The target, a PAS domain-containing protein from Neorhizobium alkalisoli: MGIQAIFQPDLSQLGMYAFDVCANKLIGDSAFANIHGLPVDKAANGLSIEFIINRIVDGDRERTAKEVHTAILTGAFIQSQFRVKTESGELKHVGWFGRCLHDADGMPTQFTGGVFDQSKGFVGRH

The starting binder, a nanobody: EVQLVESGGGLVQAGGSLRLSCVASGITLEDSLLAWYRQPPGNERDWVATILLSRTNYADSVKGRFTVSRDNAKNTLYLQMNSLEPEDTATYYCWDLKNAIWGQGTLVTVSS

Predicted structure:
């Protein structure tokens, strides 16, 4: 079982995001926007968390919302996936991971991580 | 059976105040990220305010006029709206991240 048996992720597929929890503002890079099917400038200017959640298809929405909520409160690393509907109506499969940082008082502050196109696979989830 | 129900909307004169309530059933609000949104007639739904634990944040257009708060004993989210302007006319919705649910909305009409 060595490390060499694990596929390396294609970093050109990896989108990065940072969510300021208290300000309800998520910023994503161009790869994040492309994976979500969003305009690059919209992701760079900031999105609310409900904007992201409401684009998730009904079958994945409640589960993903609970995953995000639990990760915000606990600061535990999370890796999961969901499907979004783009503005053109296309379904995209999004893999994601992240962790919420907490300040010295234990308050959630920044939730950061990455997204990738799940149809191409992301190796190393465990 | 998880439900958010807003109330407290109505007709008010410019400069007036209203307090909106959002009562939850089937869930607790204490540990969730909660928000108020509003949808002006014929427009998209806009973020108004967020509360998580002891932290609050507001859209620039309402800072200093609106206050979000939570009463855990009553399982209720509040929005105190002061110095209301005609531009505040909208249907106001509460939203709970933990369960990804919206309330039904309550209409606020501010007349000049």

The site is mostly helical, with a hydrophobic stretch formed by target F19, V21, I49, I53, I72 and L73. Polar N24, E50, K66 and H69 accompany it, and a target loop adds D103, M107 and P108. Numbering is sequential along each chain, not by an antibody scheme. All structures and effects on binding here are computed, not measured.

Each design changes the template, meaning the best binder so far. The first combines D31N in CDR1, T50V in CDR2 and A100K in CDR3. Originally, D31 rests on target L73, T50 grazes target N24, and A100 lies against target R61. The binder bearing these changes is predicted to fall far short of the template. It has no reliable pose. Lysine may be repelled by R61, but the three changes cannot be separated.

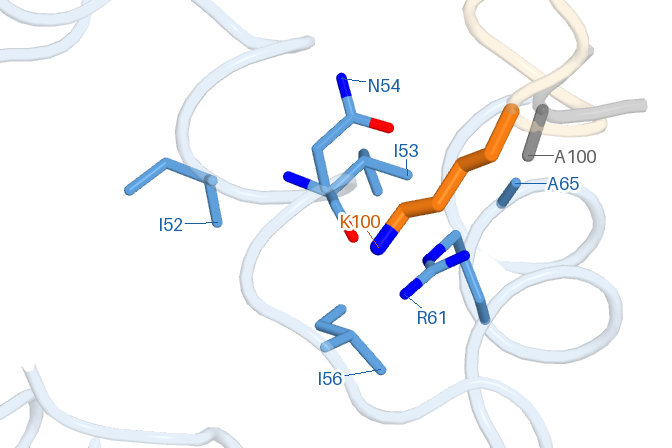
A100K overlaid on the template's pose near target R61 and A65, with the old side chain gray, the new one orange and target residues blue. Only one of the repeated predictions is pictured each time, with dashes for its possible hydrogen bonds; the text counts only contacts that most of the models share.

Next, D31N is joined by K98E and N99Y in CDR3, where K98 touches target H69 and N99 hydrogen-bonds to target K66. The modelled effect on binding is favorable, and all three enter the template. N31 and E98 keep their predecessors' partners, Y99 lies against K66, and binder L97 gains contact with H69. Removing a positive charge near K66 and offering it an aromatic ring may both help.

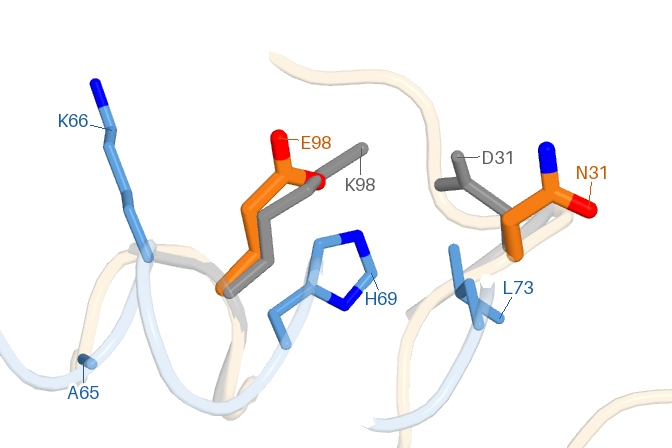
K98E and D31N with target K66, H69 and L73.

T50F, L53V and W95F alter a threonine skimming target C22 and N24, a CDR2 leucine on target M107 and P108, and a CDR3 tryptophan on target I49 and E50. The predicted outcome is a large loss of affinity. No convincing complex forms. Shrinking two hydrophobic contacts could be responsible, as could crowding at binder position 50.

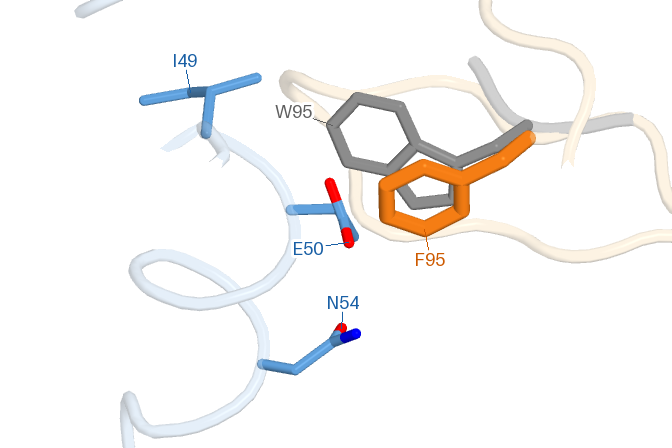
W95F overlaid on the template's pose beside target I49, E50 and N54.

Another design carries N31H, N57F and Y99D. N31 contacts target L73, Y99 contacts target K66, and N57 in CDR2 touches target A23 while hydrogen-bonding to the C22 backbone. This variant is expected to bind far worse. Its placement is uncertain, but phenylalanine cannot make asparagine's side-chain hydrogen bond, and aspartate offers less packing surface than tyrosine.

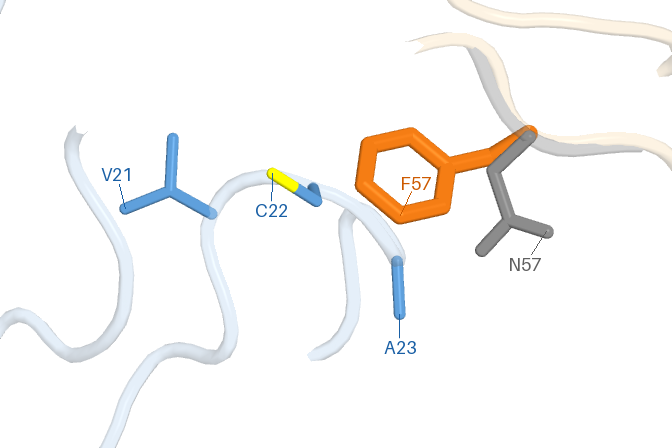
N57F overlaid on the template's pose near target V21, C22 and A23.

S32R changes a CDR1 serine that brushes target H69, while E98L and Y99H replace the residues against target H69 and K66. Edited this way, the binder is predicted to bind much less strongly. R32 settles against H69, but L98 moves to target A65, H99 only grazes target E62, and binder L97 leaves H69. The altered CDR3 contacts seem the likely cost.

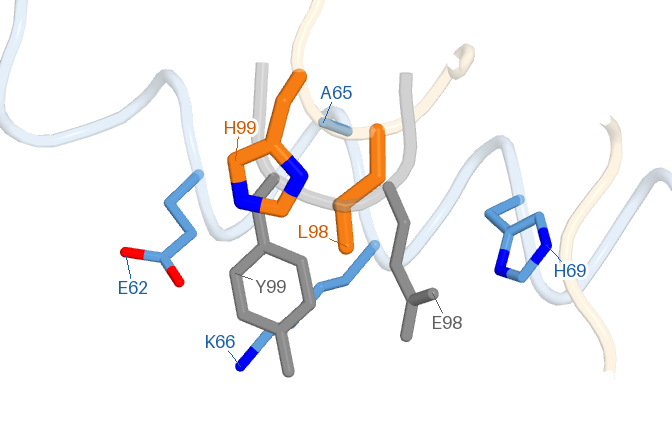
E98L and Y99H with target E62, A65, K66 and H69.

Now S32R comes alone, replacing the same serine beside target H69. This binder outperforms the template in the prediction, and R32 is carried forward. The arginine itself hardly reaches H69, but binder E98 gains a salt bridge to target K66, so the benefit may be indirect. This also points to the CDR3 changes as the previous design's problem.

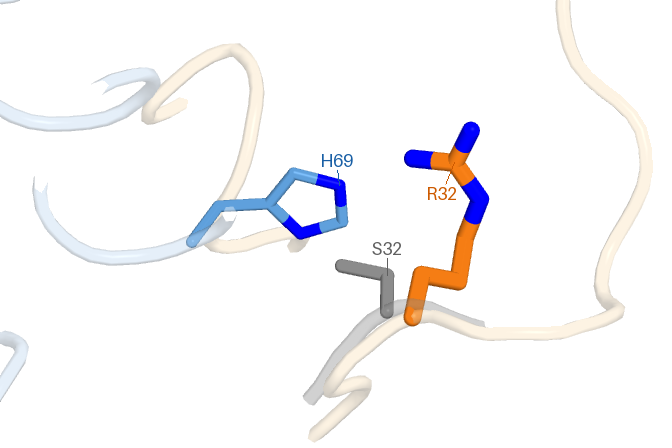
S32R beside target H69.

L97E puts a charge in CDR3 where leucine lies against target I53 and H69. The computed effect on binding is strongly detrimental. E97 hydrogen-bonds to H69 and touches target I72, but the pose shifts, separating binder Y37 from target E50 and binder L53 from target M107. One hydrogen bond probably cannot repay the cost of placing a carboxylate in hydrophobic surroundings.

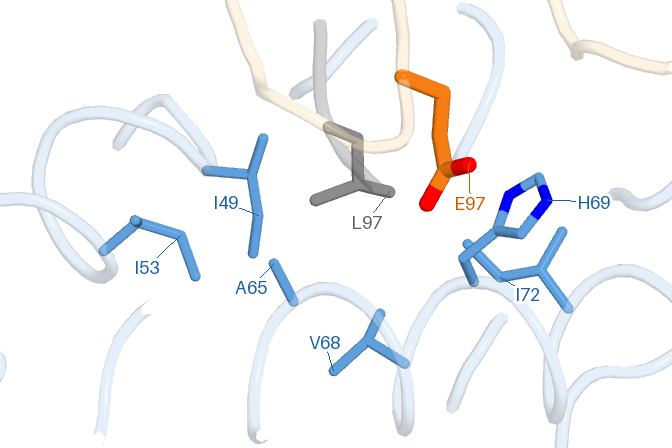
L97E among target I53, H69 and I72.

R32L swaps the arginine at the edge of target H69 for leucine. The prediction is a large drop in affinity. Leucine engages H69 just as little, and although binder Y37 gains a hydrogen bond to target E50, L97 loses target I53 and E98 loses its bridge to target K66. Position 32 seems to act through other residues.

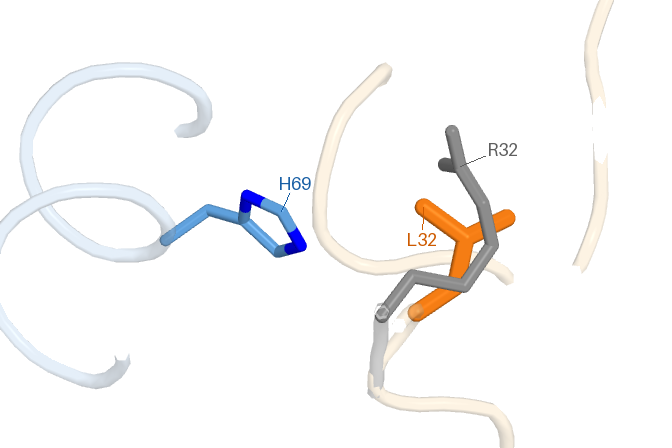
R32L beside target H69.

R55I replaces a CDR2 arginine that lies along target C22 and M107 and forms a salt bridge with target D103. The R55I variant is modelled to bind far worse, with no dependable pose. Isoleucine has neither the reach nor the charge of arginine, which suggests that the link to this target loop matters.

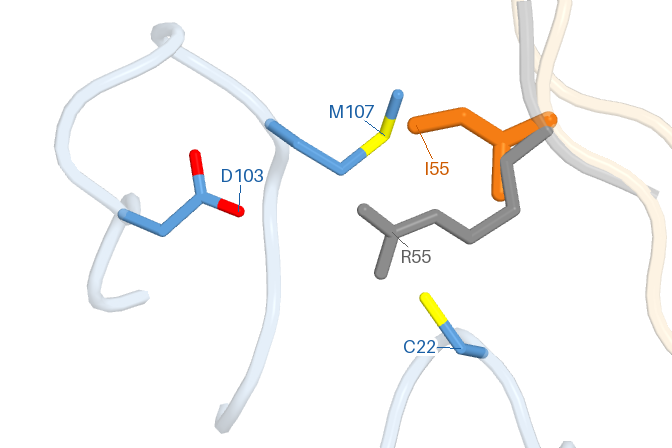
R55I overlaid on the template's pose with target C22, D103 and M107.

E30V, R32A and L52I come together. E30 in CDR1 has no steady partner, R32 grazes target H69, and L52 in CDR2 rests on target P108. With these changes, the binder is expected to bind less strongly. Yet I52 adds contact with target V21, and binder N31 and Y37 gain hydrogen bonds to target H69 and E50. The contacts do not explain the loss.

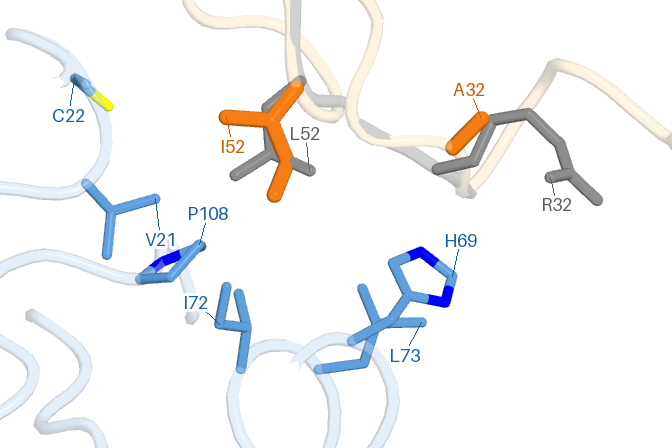
L52I and R32A with target V21, H69 and P108.

T50V, L52H and L97V change the residues near target N24, on P108, and against I53 and H69, respectively. The resulting binder is predicted to underperform the template badly. It cannot be placed with confidence. Valine may be too short at position 97, though either CDR2 change could also contribute.

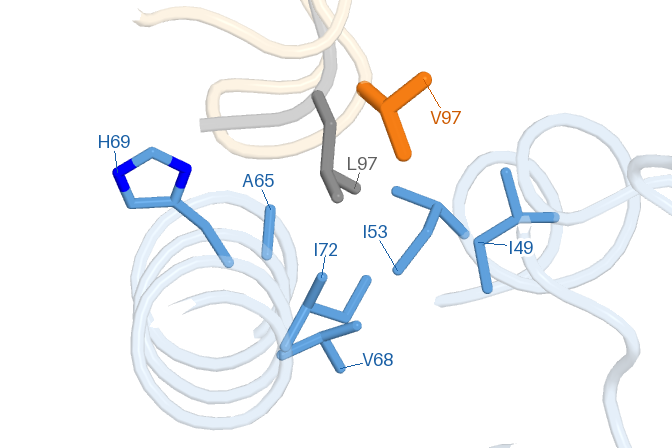
L97V overlaid on the template's pose among target I53, H69 and I72.

The next design has L33Y, L52I and Y58H. L33 in CDR1 only skims target V21, L52 contacts target P108, and Y58 in CDR2 has no steady contact. The predicted effect is favorable, and all three join the template. Y33 nestles against target F19, V21 and I49, hydrogen-bonds to the V21 backbone and to N24, and makes a backbone hydrogen bond with H69. I52 touches the target only lightly, and H58 still has no partner. Tyrosine plausibly fills space that leucine left open, although this design does not isolate it.

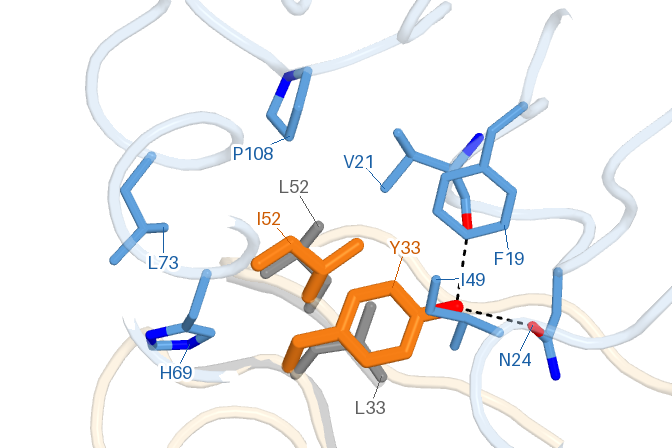
L33Y and L52I with target F19, V21, N24, I49 and P108.

T50N, R55S and L97Y replace the threonine skimming target V21, C22 and N24, the arginine paired with target D103, and the leucine on target I53 and H69. The computed outcome is a steep loss of affinity. No trustworthy pose emerges. Losing the salt bridge is one likely cause, and tyrosine may be too bulky at position 97.

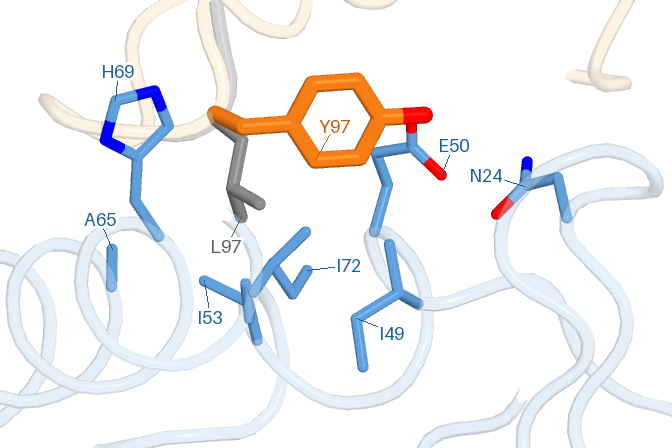
L97Y among target I49, I53, H69 and I72.

Y33F, S54R and E98H alter the tyrosine bonded to target V21 and N24, a CDR2 serine brushing target M107, and the glutamate paired with target K66. This variant is predicted to bind much worse. Its pose is unresolved. Removing both the hydroxyl and the negative charge could explain that, but the added arginine cannot be excluded.

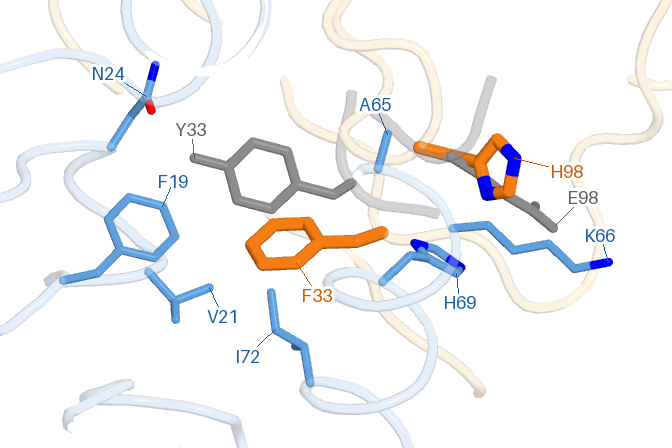
Y33F and E98H with target V21, N24, K66 and H69.

Y33S, on its own, removes the ring lying against target F19, V21 and I49. So edited, the binder is expected to bind far less strongly, and it finds no settled position. Serine keeps a hydroxyl but is presumably too short to reach the same partners or cover the hydrophobic surface.

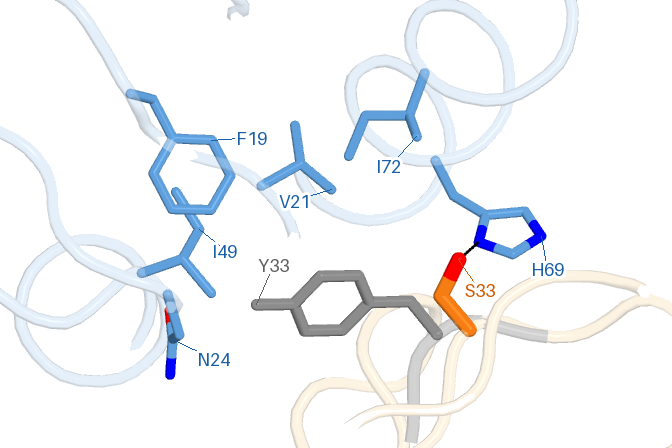
Y33S with target F19, V21, N24 and I49.

R55W, W95K and E98F replace the salt-bridge partners of target D103 and K66, along with the tryptophan covering target I49, E50 and I53. The binder bearing them trails the template by a wide margin in the prediction. There is no clear pose to inspect, but giving up both ion pairs and a broad aromatic contact is probably too costly.

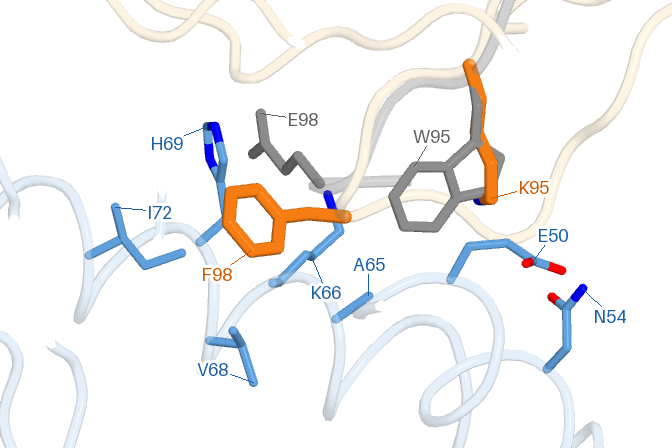
E98F and W95K overlaid on the template's pose near target E50, K66 and H69.

E30V and R32A return, now with N57G. E30 has no steady partner, R32 grazes target H69, and N57 rests on target C22, without its original hydrogen bond. The modelled effect is favorable, and this becomes the template. The new residues touch the target little or not at all. Elsewhere, binder N31 gains contact with target L73 and a backbone hydrogen bond to H69, and binder L97 reaches target A65, while Y33 loses its bonds to target N24 and H69. The loops may be settling differently. Since E30V and R32A fared worse in another combination, context appears to matter.

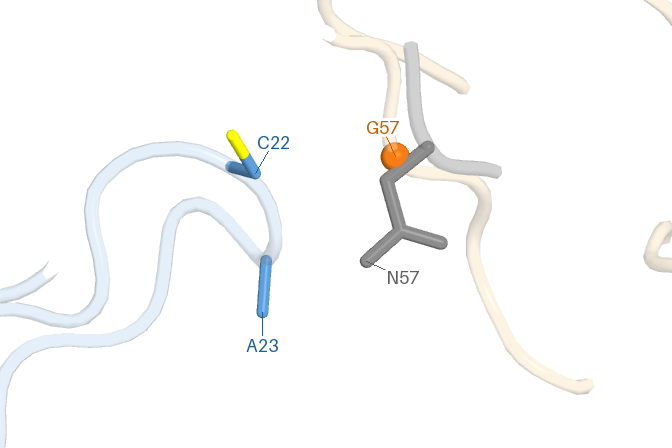
N57G beside target C22 and A23.

L97D puts aspartate in place of the leucine now touching target I53, A65 and H69. The predicted outcome is a large loss of affinity. D97 hydrogen-bonds to H69 but gives up I53 and A65, while binder N31 loses target H69 and L73, and R55 loses target C22. As with glutamate, a charge seems a poor substitute for hydrophobic packing here.

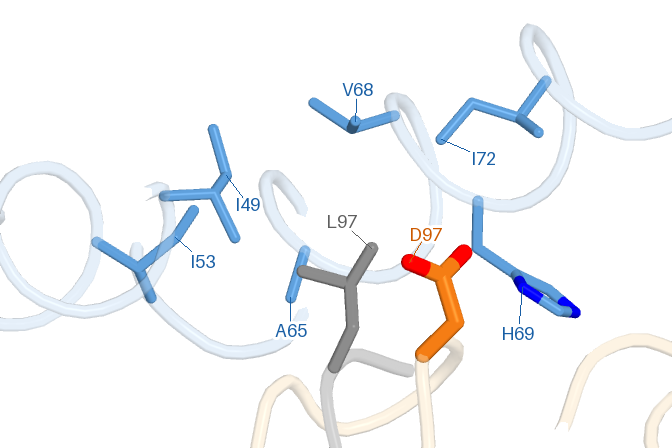
L97D among target I53, A65 and H69.

The best design overall carries E30V, D31N, S32A, L33Y, L52I, N57G, Y58H, K98E and N99Y. It is predicted to bind far better than the starting nanobody, with a confidently modelled interface.

Its sequence: EVQLVESGGGLVQAGGSLRLSCVASGITLVNAYLAWYRQPPGNERDWVATIILSRTGHADSVKGRFTVSRDNAKNTLYLQMNSLEPEDTATYYCWDLEYAIWGQGTLVTVSS

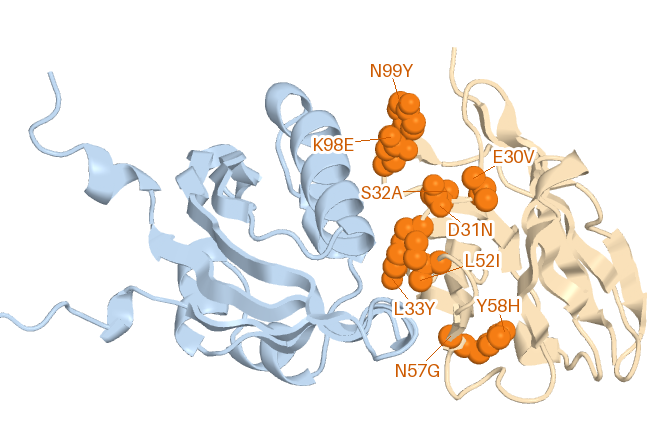
The final complex, with the target pale blue, the binder pale orange and side chains that differ from the start as orange spheres.

The predictions favor a binder that covers the target's hydrophobic stretch with tyrosine at position 33, tryptophan at 95 and leucine at 97, with the tyrosine also bonding to the target's V21 backbone. Around that core, they favor complementary charges: arginine at 55 for target D103 and glutamate at 98 for target K66, with Y99 alongside. Binder I52 and L53 supply nonpolar contact with target P108 and M107, N31 meets target H69 and L73, and framework Y37, W47 and W102 cover the area around target N24 and E50.

Single changes give the clearest evidence of what to avoid: an acid at binder position 97, serine at 33, isoleucine at 55, and leucine at 32, where arginine or alanine can serve depending on context. Every design that changes T50 or W95 also fares far worse, though always with other changes present, so the predictions tentatively favor keeping both.